# Shaping an antibody interface against TIM50

A tryptophan, with its broad indole ring, was the most distinctive residue of this site on the FCP1 homology domain of *Caenorhabditis elegans* TIM50, a subunit of the mitochondrial inner membrane import translocase. The binder was an antibody Fv. All structures and binding effects described here were computed, not measured.

Target sequence: YLQPKYTIVIELKNILVHPEWTYKTGYRFLKRPALDYFLDVIGYPNFEVVIYSSESMMTAAPVVDSFDPKQRIMYKLFRDCTKYMNGHHVKDLSKLNRDLSKVIYIDFDAKSGQLNPENMLRVPEWKGNMDDTSLVDLAELLKTI

Starting design: VH: QVQLQESGPGLVKPSETLSLTCTVSGFSVSDYDLHWVRQAPGKGLEWLGVIDPEGDTDYNTPFTSRLTISVDTSKNQFSLKLSSVTAADTAVYYCARWDSPENVHWGQGTLVTVSS VL: EIVLTQSPDFQSVTPKEKVTITCRASQSVLDILHWYQQKPDQSPKLLIKHADELESGIPSRFSGSGSGTDFTLTINSLEAEDAATYYCQQWYGFPATFGQGTKLEIK

The predicted pose of the binder on its target:
Amino acid sequence: YLQPKYTIVIELKNILVHPEWTYKTGYRFLKRPALDYFLDVIGYPNFEVVIYSSESMMTAAPVVDSFDPKQRIMYKLFRDCTKYMNGHHVKDLSKLNRDLSKVIYIDFDAKSGQLNPENMLRVPEWKGNMDDTSLVDLAELLKTI
Amino acid sequence: QVQLQESGPGLVKPSETLSLTCTVSGFSVSDYDLHWVRQAPGKGLEWLGVIDPEGDTDYNTPFTSRLTISVDTSKNQFSLKLSSVTAADTAVYYCARWDSPENVHWGQGTLVTVSS
Amino acid sequence: EIVLTQSPDFQSVTPKEKVTITCRASQSVLDILHWYQQKPDQSPKLLIKHADELESGIPSRFSGSGSGTDFTLTINSLEAEDAATYYCQQWYGFPATFGQGTKLEIK
Repeated sequence: YLQPKYTIVIELKNILVHPEWTYKTGYRFLKRPALDYFLDVIGYPNFEVVIYSSESMMTAAPVVDSFDPKQRIMYKLFRDCTKYMNGHHVKDLSKLNRDLSKVIYIDFDAKSGQLNPENMLRVPEWKGNMDDTSLVDLAELLKTI
Repeated sequence: QVQLQESGPGLVKPSETLSLTCTVSGFSVSDYDLHWVRQAPGKGLEWLGVIDPEGDTDYNTPFTSRLTISVDTSKNQFSLKLSSVTAADTAVYYCARWDSPENVHWGQGTLVTVSS
Repeated sequence: EIVLTQSPDFQSVTPKEKVTITCRASQSVLDILHWYQQKPDQSPKLLIKHADELESGIPSRFSGSGSGTDFTLTINSLEAEDAATYYCQQWYGFPATFGQGTKLEIK
């Protein structure tokens, strides 16, 4: 394993998956269109891919394992790795022990990234629309880096 | 504004059918999952059942043989019927629009007493 | 069906004191556990969602913690208006179920 130059840190909820709640099943997670393709494009050796989610490990880890059987995601960080600040589970990129000039944090929520705002690539929130093509566009953007 | 209001008789005799109506405003009964919940005096909340926009129902297991939930779209109402009641069915009954854990709209509740 | 058991059933509390209420689930509900407040003759009001997320408009003296089977609601400095009955509720599995309630009274 050779360390990729850049690290991509991605929130899970409403970026890669969307919770669908029903009274009968409780939470189930929709996978964003082109998720598998996206992970193939940005995965090793192109980037180190890290999930950093405000979801609890007990809820989110099985979801990640289910959609990433090829293990393109290198590390997974969850709620216990965030700081709770004014009602928000804020990511702290200093915990990655990486050169932050080479870390890109992808999220829709600016408050989640408020400790490292210059690292944030802010994207529109995905609310479960299945004709969405944004992950293809994001993969192409990240290839140019 | 989303509002729900329960109505019906406050007293029902044992072995008879408890019948309640929920009148809603600010939305159509045909667009949402609609729930009934009850609370016996001094006890916790008990989910009874739901009717979806397609008219399909799901009932809590103890009530499957006695409970009917139905909708009247022309009146923008939905209803509960609970047959063969006993004193154990004495409770405050709530209708609710329960879209998700964080988006719940409750009615005021109505007390129904089962007594001779 | 997932049974939620609260403790205590009743507590008489002095204003400004810290109050702790527990909820135990009969099986894991992950973090899909919610806390409601209910005052007499009112419908339930959501306080905390997903074990530890404070609902908008709820005072910061309320907090929640826990995961799996053991959960805690804390009122850090009790106010008179906090006299109510408190319920935990789970939406992890069908059907939704509630704890039996914890009644708080002011001394």

Numbering ran sequentially along each chain, without an antibody numbering scheme. At the start, heavy-chain P101 and light-chain W91 lay against target W21, while heavy-chain D33, V50 and D58 and light-chain F94 surrounded target Y23. Light-chain I32 and H50 met target Y27, and light-chain D31, D52 and E53 formed salt bridges with target R79.

Each trial applied script-chosen replacements to the reference, the best design up to that point.

## Trial 1

Heavy-chain N103→K + light-chain I32→V + light-chain E53→T left predicted binding about the same, so the starting design remained the reference. Valine still rested on target Y27, and the lysine found no steady partner. Threonine gave up the salt bridge to target R79 and only grazed target H89.

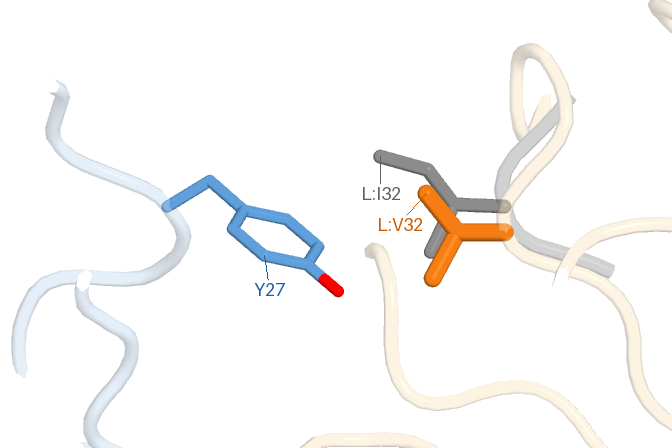
Light-chain I32→V beside target Y27, with the old side chain gray, the new one orange and the target blue. Dashes in these pictures mark polar contacts in a single prediction; the text follows the consensus of the predictions, so the two can differ.

## Trial 2

Light-chain S28→F was predicted to weaken binding slightly and was dropped. Phenylalanine settled against target M58, which serine had only brushed, but light-chain H50 lost its packing on target Y27. The added hydrophobic contact may not have repaid that loss.

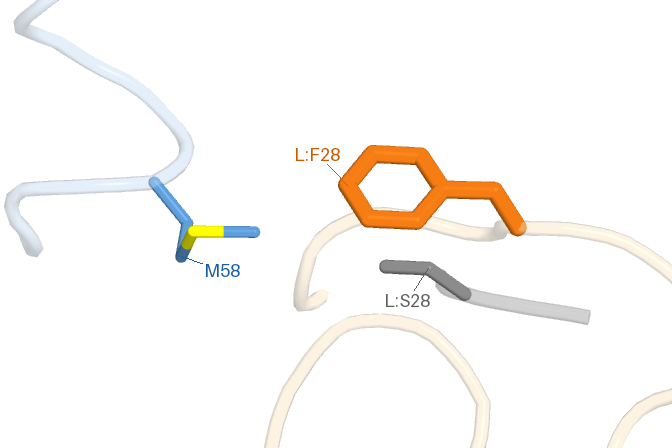
Light-chain S28→F with target M58.

## Trial 3

With heavy-chain E102→D + heavy-chain V104→I + light-chain W91→F, the modelled interaction got weaker, and the reference stood. The variant could not be placed reliably, so its contacts were unknown. A smaller ring against target W21 was one possible cause.

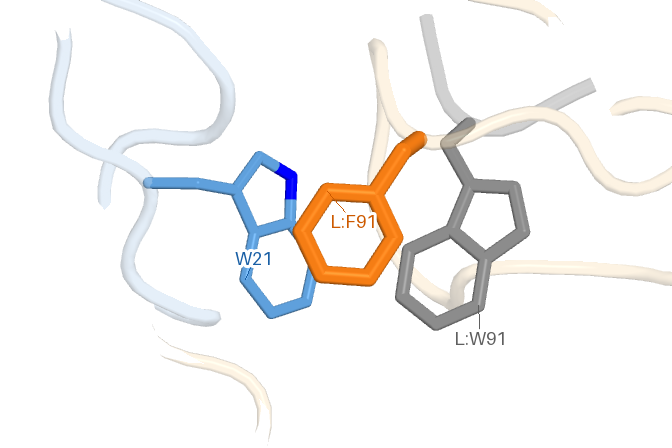
Light-chain W91→F with target W21.

## Trial 4

Heavy-chain W98→H + light-chain E53→T + light-chain F94→S was predicted to strengthen binding and became the reference. In CDR-L3, serine kept phenylalanine's contact with target Y23 and added a hydrogen bond to its backbone, which a phenyl ring cannot supply. Histidine lay against target W21, where tryptophan had hardly reached. Threonine exchanged the salt bridge with target R79 for a hydrogen bond to target H89.

Elsewhere, heavy-chain D56 and E102 gained salt bridges to target K24 and K13, respectively. No single replacement could be credited.

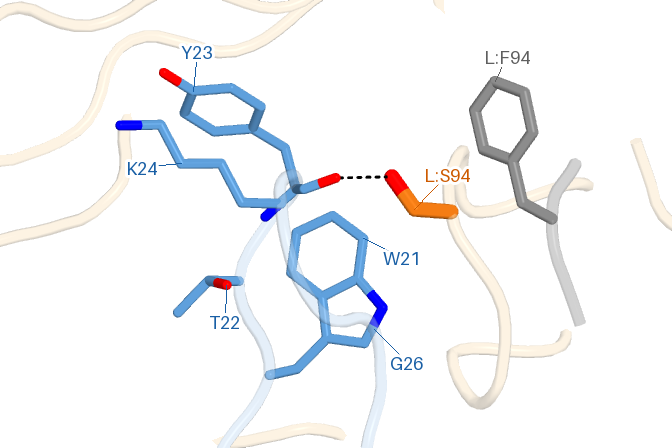
Light-chain F94→S among target W21, T22, Y23, K24 and G26.

## Trial 5

Heavy-chain T57→W + heavy-chain P101→I + light-chain P95→F made predicted binding far weaker and was discarded. Heavy-chain P101 had rested on target Y27, while the other positions had only skimmed the target. No dependable complex emerged. Proline restricts the backbone, so removing it from both CDR3 loops may have disturbed their shapes.

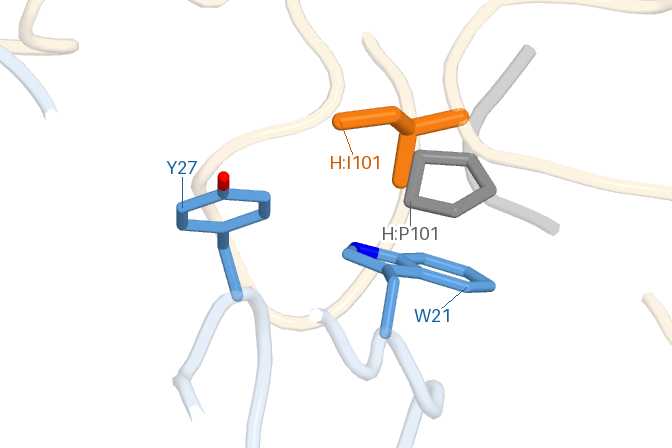
Heavy-chain P101→I with target W21 and Y27.

## Trial 6

Light-chain G93→K alone made the modelled interaction much weaker and was not kept. Glycine had made a backbone hydrogen bond to target W21, and the lysine variant had no trustworthy placement. This part of CDR-L3 probably needed glycine's small size or its unusual backbone freedom.

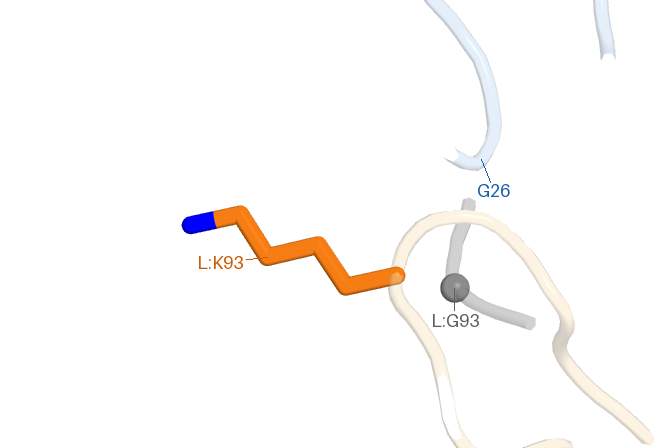
Light-chain G93→K near target G26.

## Trial 7

After heavy-chain H35→M + light-chain I32→V + light-chain A96→P, predicted binding was stronger, and this design became the reference. Proline pressed against target W21, which alanine had only grazed, while methionine gave up histidine's contact with that residue. Valine stayed on target Y27. Heavy-chain W47 reached target Y23, although heavy-chain D56 lost its salt bridge to target K24.

Proline may have offered the indole a firm nonpolar surface, but its contribution was not isolated.

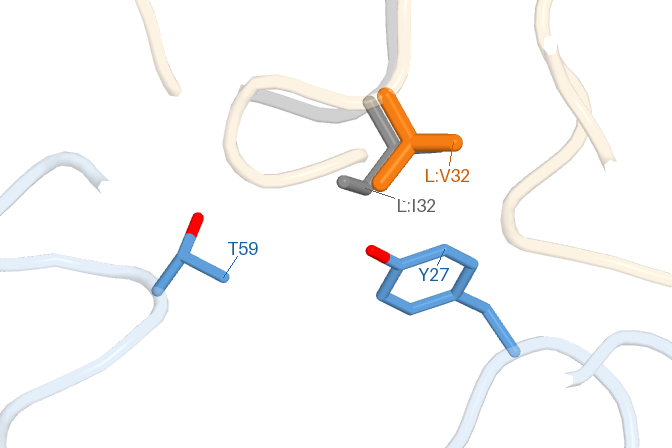
Light-chain I32→V with target Y27 and T59.

## Trial 8

Heavy-chain E54→K strengthened the modelled interaction and was carried into the reference. Neither side chain at this CDR-H2 position held a steady target contact, and the only gain was light-chain T53 packing against target H89. The contacts did not readily explain the result, though the charge reversal might have acted at longer range.

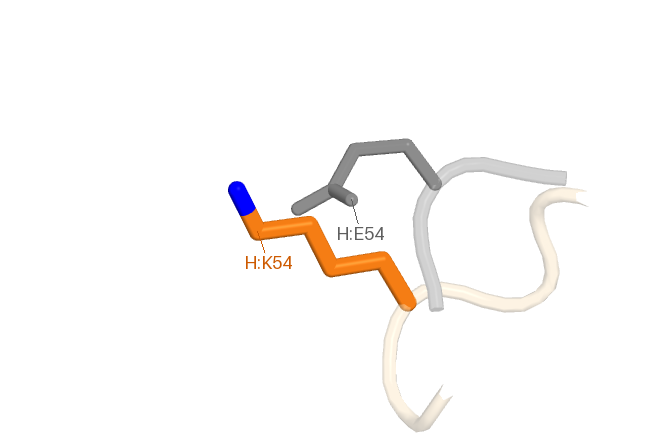
Heavy-chain E54→K, with no target residue close enough to draw.

## Trial 9

Heavy-chain E102→D + light-chain V32→I + light-chain T53→E was predicted to weaken binding greatly and was set aside. Aspartate, a methylene shorter than glutamate, lost the salt bridge to target K13, plausibly for lack of reach. Isoleucine still met target Y27. Light-chain E53 regained target R79 at the expense of target H89, and neighbouring CDR-L2 residues lost backbone hydrogen bonds to target R79 and Y84.

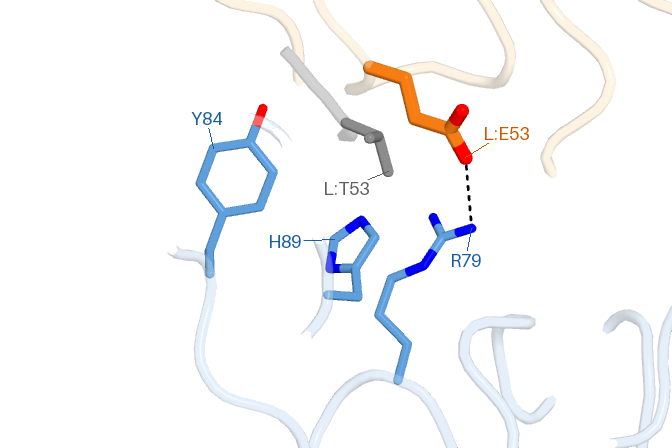
Light-chain T53→E with target R79, Y84 and H89.

## Trial 10

Light-chain V32→T gave weaker predicted binding, so valine stayed. Both residues lay against target Y27, and no other contact changed. Threonine resembles valine in shape but has a hydroxyl in place of a methyl, which suggested that the aromatic ring preferred a nonpolar neighbour.

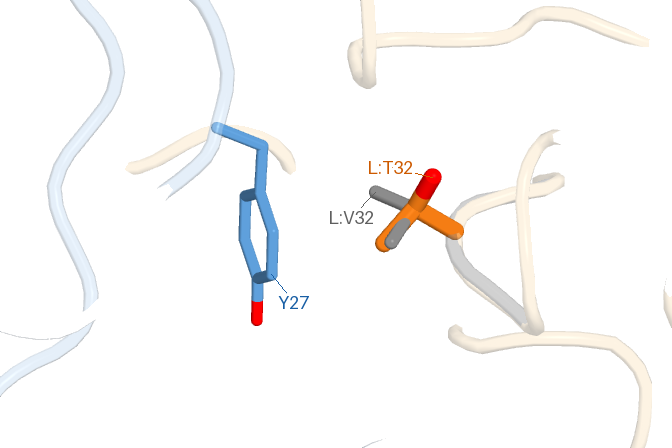
Light-chain V32→T beside target Y27.

## Trial 11

With heavy-chain D58→Y + light-chain Y92→W + light-chain S94→L, predicted binding was far weaker, and the reference held. The new tyrosine touched target Y23 and K24 but could not keep the salt bridge to the latter. Tryptophan preserved the contacts with target Y27. Leucine spread across the surroundings of target Y23 but lacked serine's hydrogen bonds to the backbone of target T22 and Y23. Broader packing apparently did not make up for lost polar pairing.

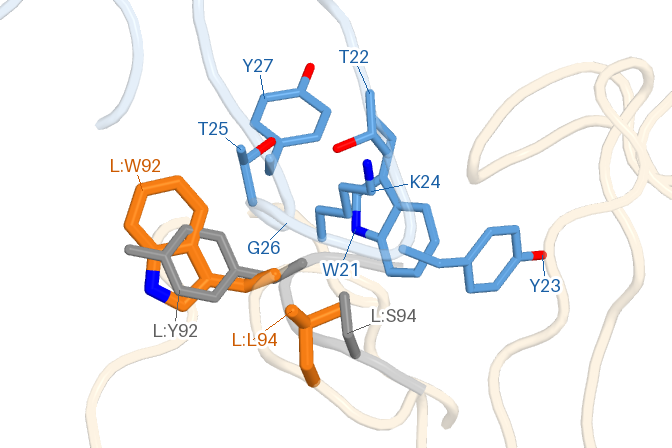
Light-chain S94→L + light-chain Y92→W along target W21 through Y27.

## Trial 12

Heavy-chain S100→R + light-chain S94→F + light-chain P96→A sharply weakened the modelled interaction and was rejected. No reliable structure resulted. Heavy-chain S100 had lacked a steady partner, so the likelier causes were the removal of the light-chain hydroxyl at target T22 and Y23 and of the proline against target W21.

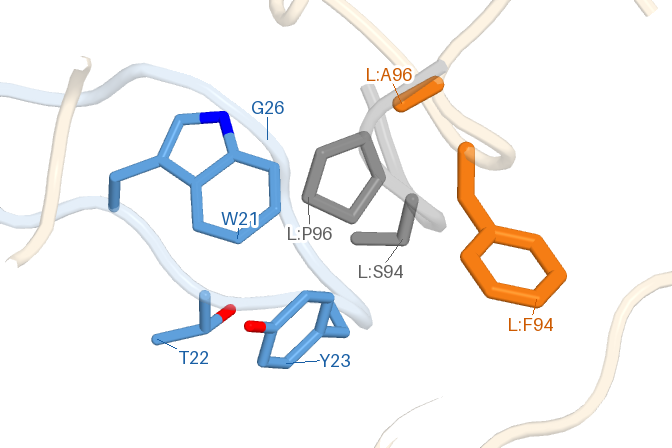
Light-chain S94→F + light-chain P96→A with target W21, T22, Y23 and G26.

## Trial 13

Light-chain E55→F + light-chain W91→F + light-chain Y92→R left predicted binding much weaker and was not adopted. Light-chain position 55 still only skimmed target Y84, and position 91 still met target W21. Arginine kept the backbone-to-backbone hydrogen bond with target Y27 but lost tyrosine's packing there. That loss may have mattered, as may the separation of heavy-chain W47 from target W21 and Y23.

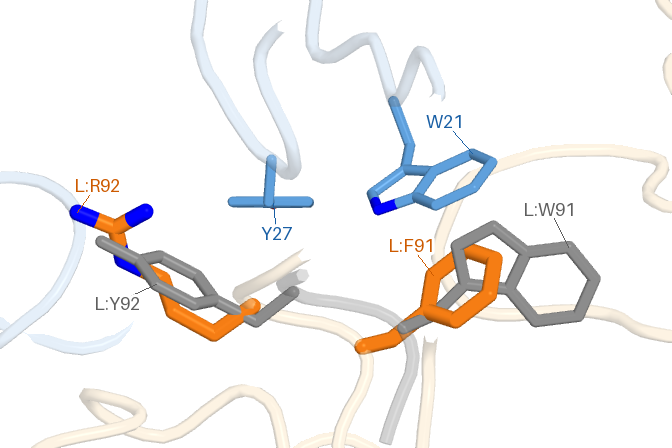
Light-chain Y92→R + light-chain W91→F with target W21 and Y27.

## Trial 14

Light-chain V32→I + light-chain T53→E + light-chain S94→F was predicted to weaken binding severely, leaving the reference unchanged. The side chains that had hydrogen-bonded to target H89, T22 and Y23 were gone, and the complex could not be modelled with confidence. All the incoming residues had been in the starting design, so their effect probably depended on their surroundings.

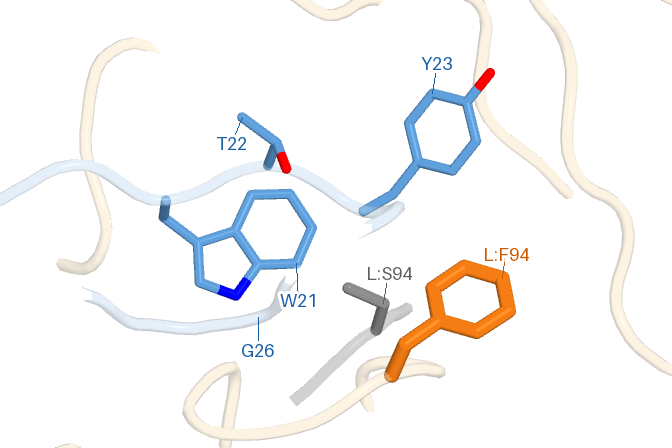
Light-chain S94→F with target W21, T22, Y23 and G26.

## Trial 15

Under heavy-chain M35→H + heavy-chain S100→K + light-chain S94→F, the modelled interaction became far weaker, and the variant was dropped. Its placement was uncertain. Neither heavy-chain position had steadily touched the target in the reference, which again pointed tentatively to the light-chain serine and its hydrogen bonds.

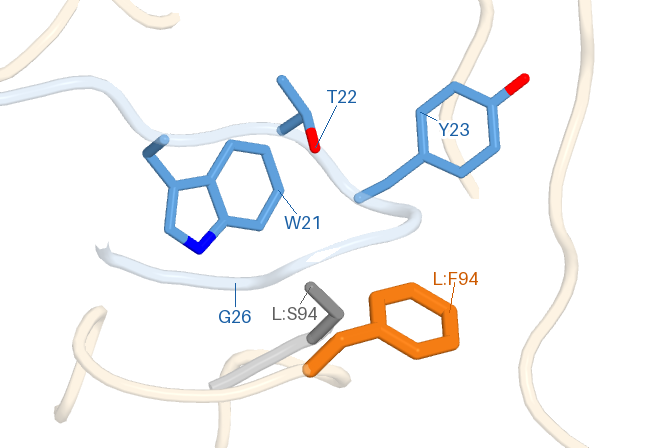
Light-chain S94→F beside target W21, T22, Y23 and G26.

## Trial 16

Heavy-chain P101→D made predicted binding much weaker, and proline was retained. Proline had rested on target Y27, whereas aspartate found no lasting partner. Next door, heavy-chain E102 lost its salt bridge to target K13. A charged, more flexible residue may have both removed a nonpolar surface and unsettled CDR-H3.

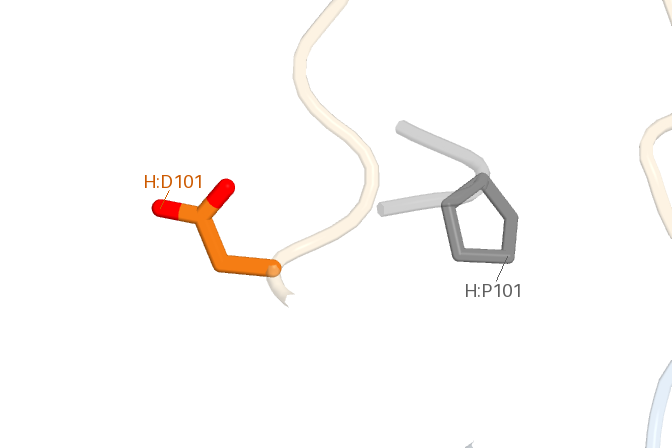
Heavy-chain P101→D, with the old binder laid onto the new pose and no target residue close enough to draw.

## Trial 17

Light-chain V32→I + light-chain W91→F + light-chain G93→K greatly weakened predicted binding and was not carried forward. Isoleucine still met target Y27, and phenylalanine lay against target W21 with an added backbone hydrogen bond. Lysine lost glycine's backbone hydrogen bond and merely brushed target W21 and G26. Given trial 6, the lysine was the leading suspect.

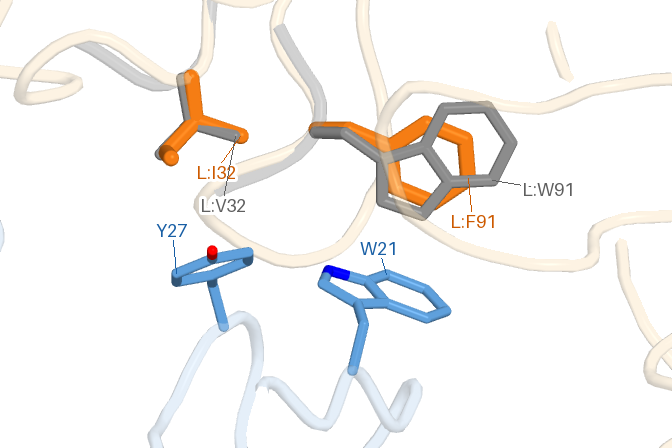
Light-chain W91→F + light-chain V32→I with target W21 and Y27.

## The final design and what the predictions favored

The best design was the one from trial 8, with a confidently modelled interface and far stronger predicted binding than the start. It carried heavy-chain H35→M + E54→K + W98→H and light-chain I32→V + E53→T + F94→S + A96→P.

Final design: VH: QVQLQESGPGLVKPSETLSLTCTVSGFSVSDYDLMWVRQAPGKGLEWLGVIDPKGDTDYNTPFTSRLTISVDTSKNQFSLKLSSVTAADTAVYYCARHDSPENVHWGQGTLVTVSS VL: EIVLTQSPDFQSVTPKEKVTITCRASQSVLDVLHWYQQKPDQSPKLLIKHADTLESGIPSRFSGSGSGTDFTLTINSLEAEDAATYYCQQWYGSPPTFGQGTKLEIK

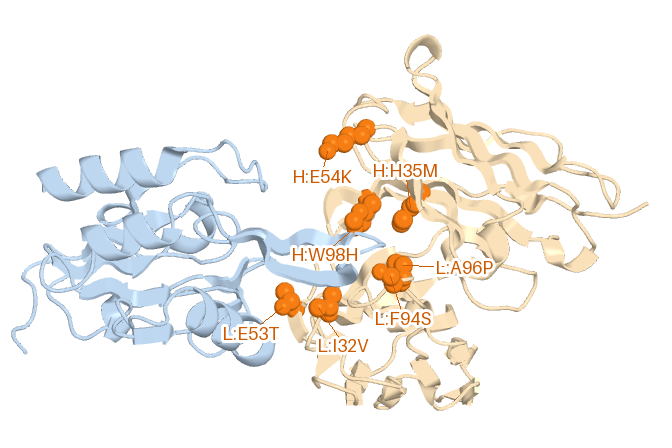
The whole final complex, with the target pale blue, the binder pale orange and side chains that differ from the start as orange spheres.

The predictions favored rings around target W21, supplied by heavy-chain W47 and H98 and light-chain W91 and P96. At target Y27 they favored nonpolar or aromatic surfaces from heavy-chain P101 and light-chain V32 and Y92. Along the target backbone, CDR-L3 fared best with glycine at position 93 and a small hydrogen-bonding serine at 94.

Around this aromatic core, the favored design paired acids with target bases: heavy-chain D58 with target K24, heavy-chain E102 with target K13, and light-chain D31 and D52 with target R79. A neutral hydrogen-bonding threonine at light-chain 53 suited target H89, and lysine was preferred to glutamate at heavy-chain 54 despite having no steady contact.

Single replacements argued against lysine at light-chain 93, aspartate at heavy-chain 101, threonine at light-chain 32 and, mildly, phenylalanine at light-chain 28. Less directly, the combined trials argued against bulk at light-chain 94, a smaller ring at light-chain 91 and a shorter acid at heavy-chain 102.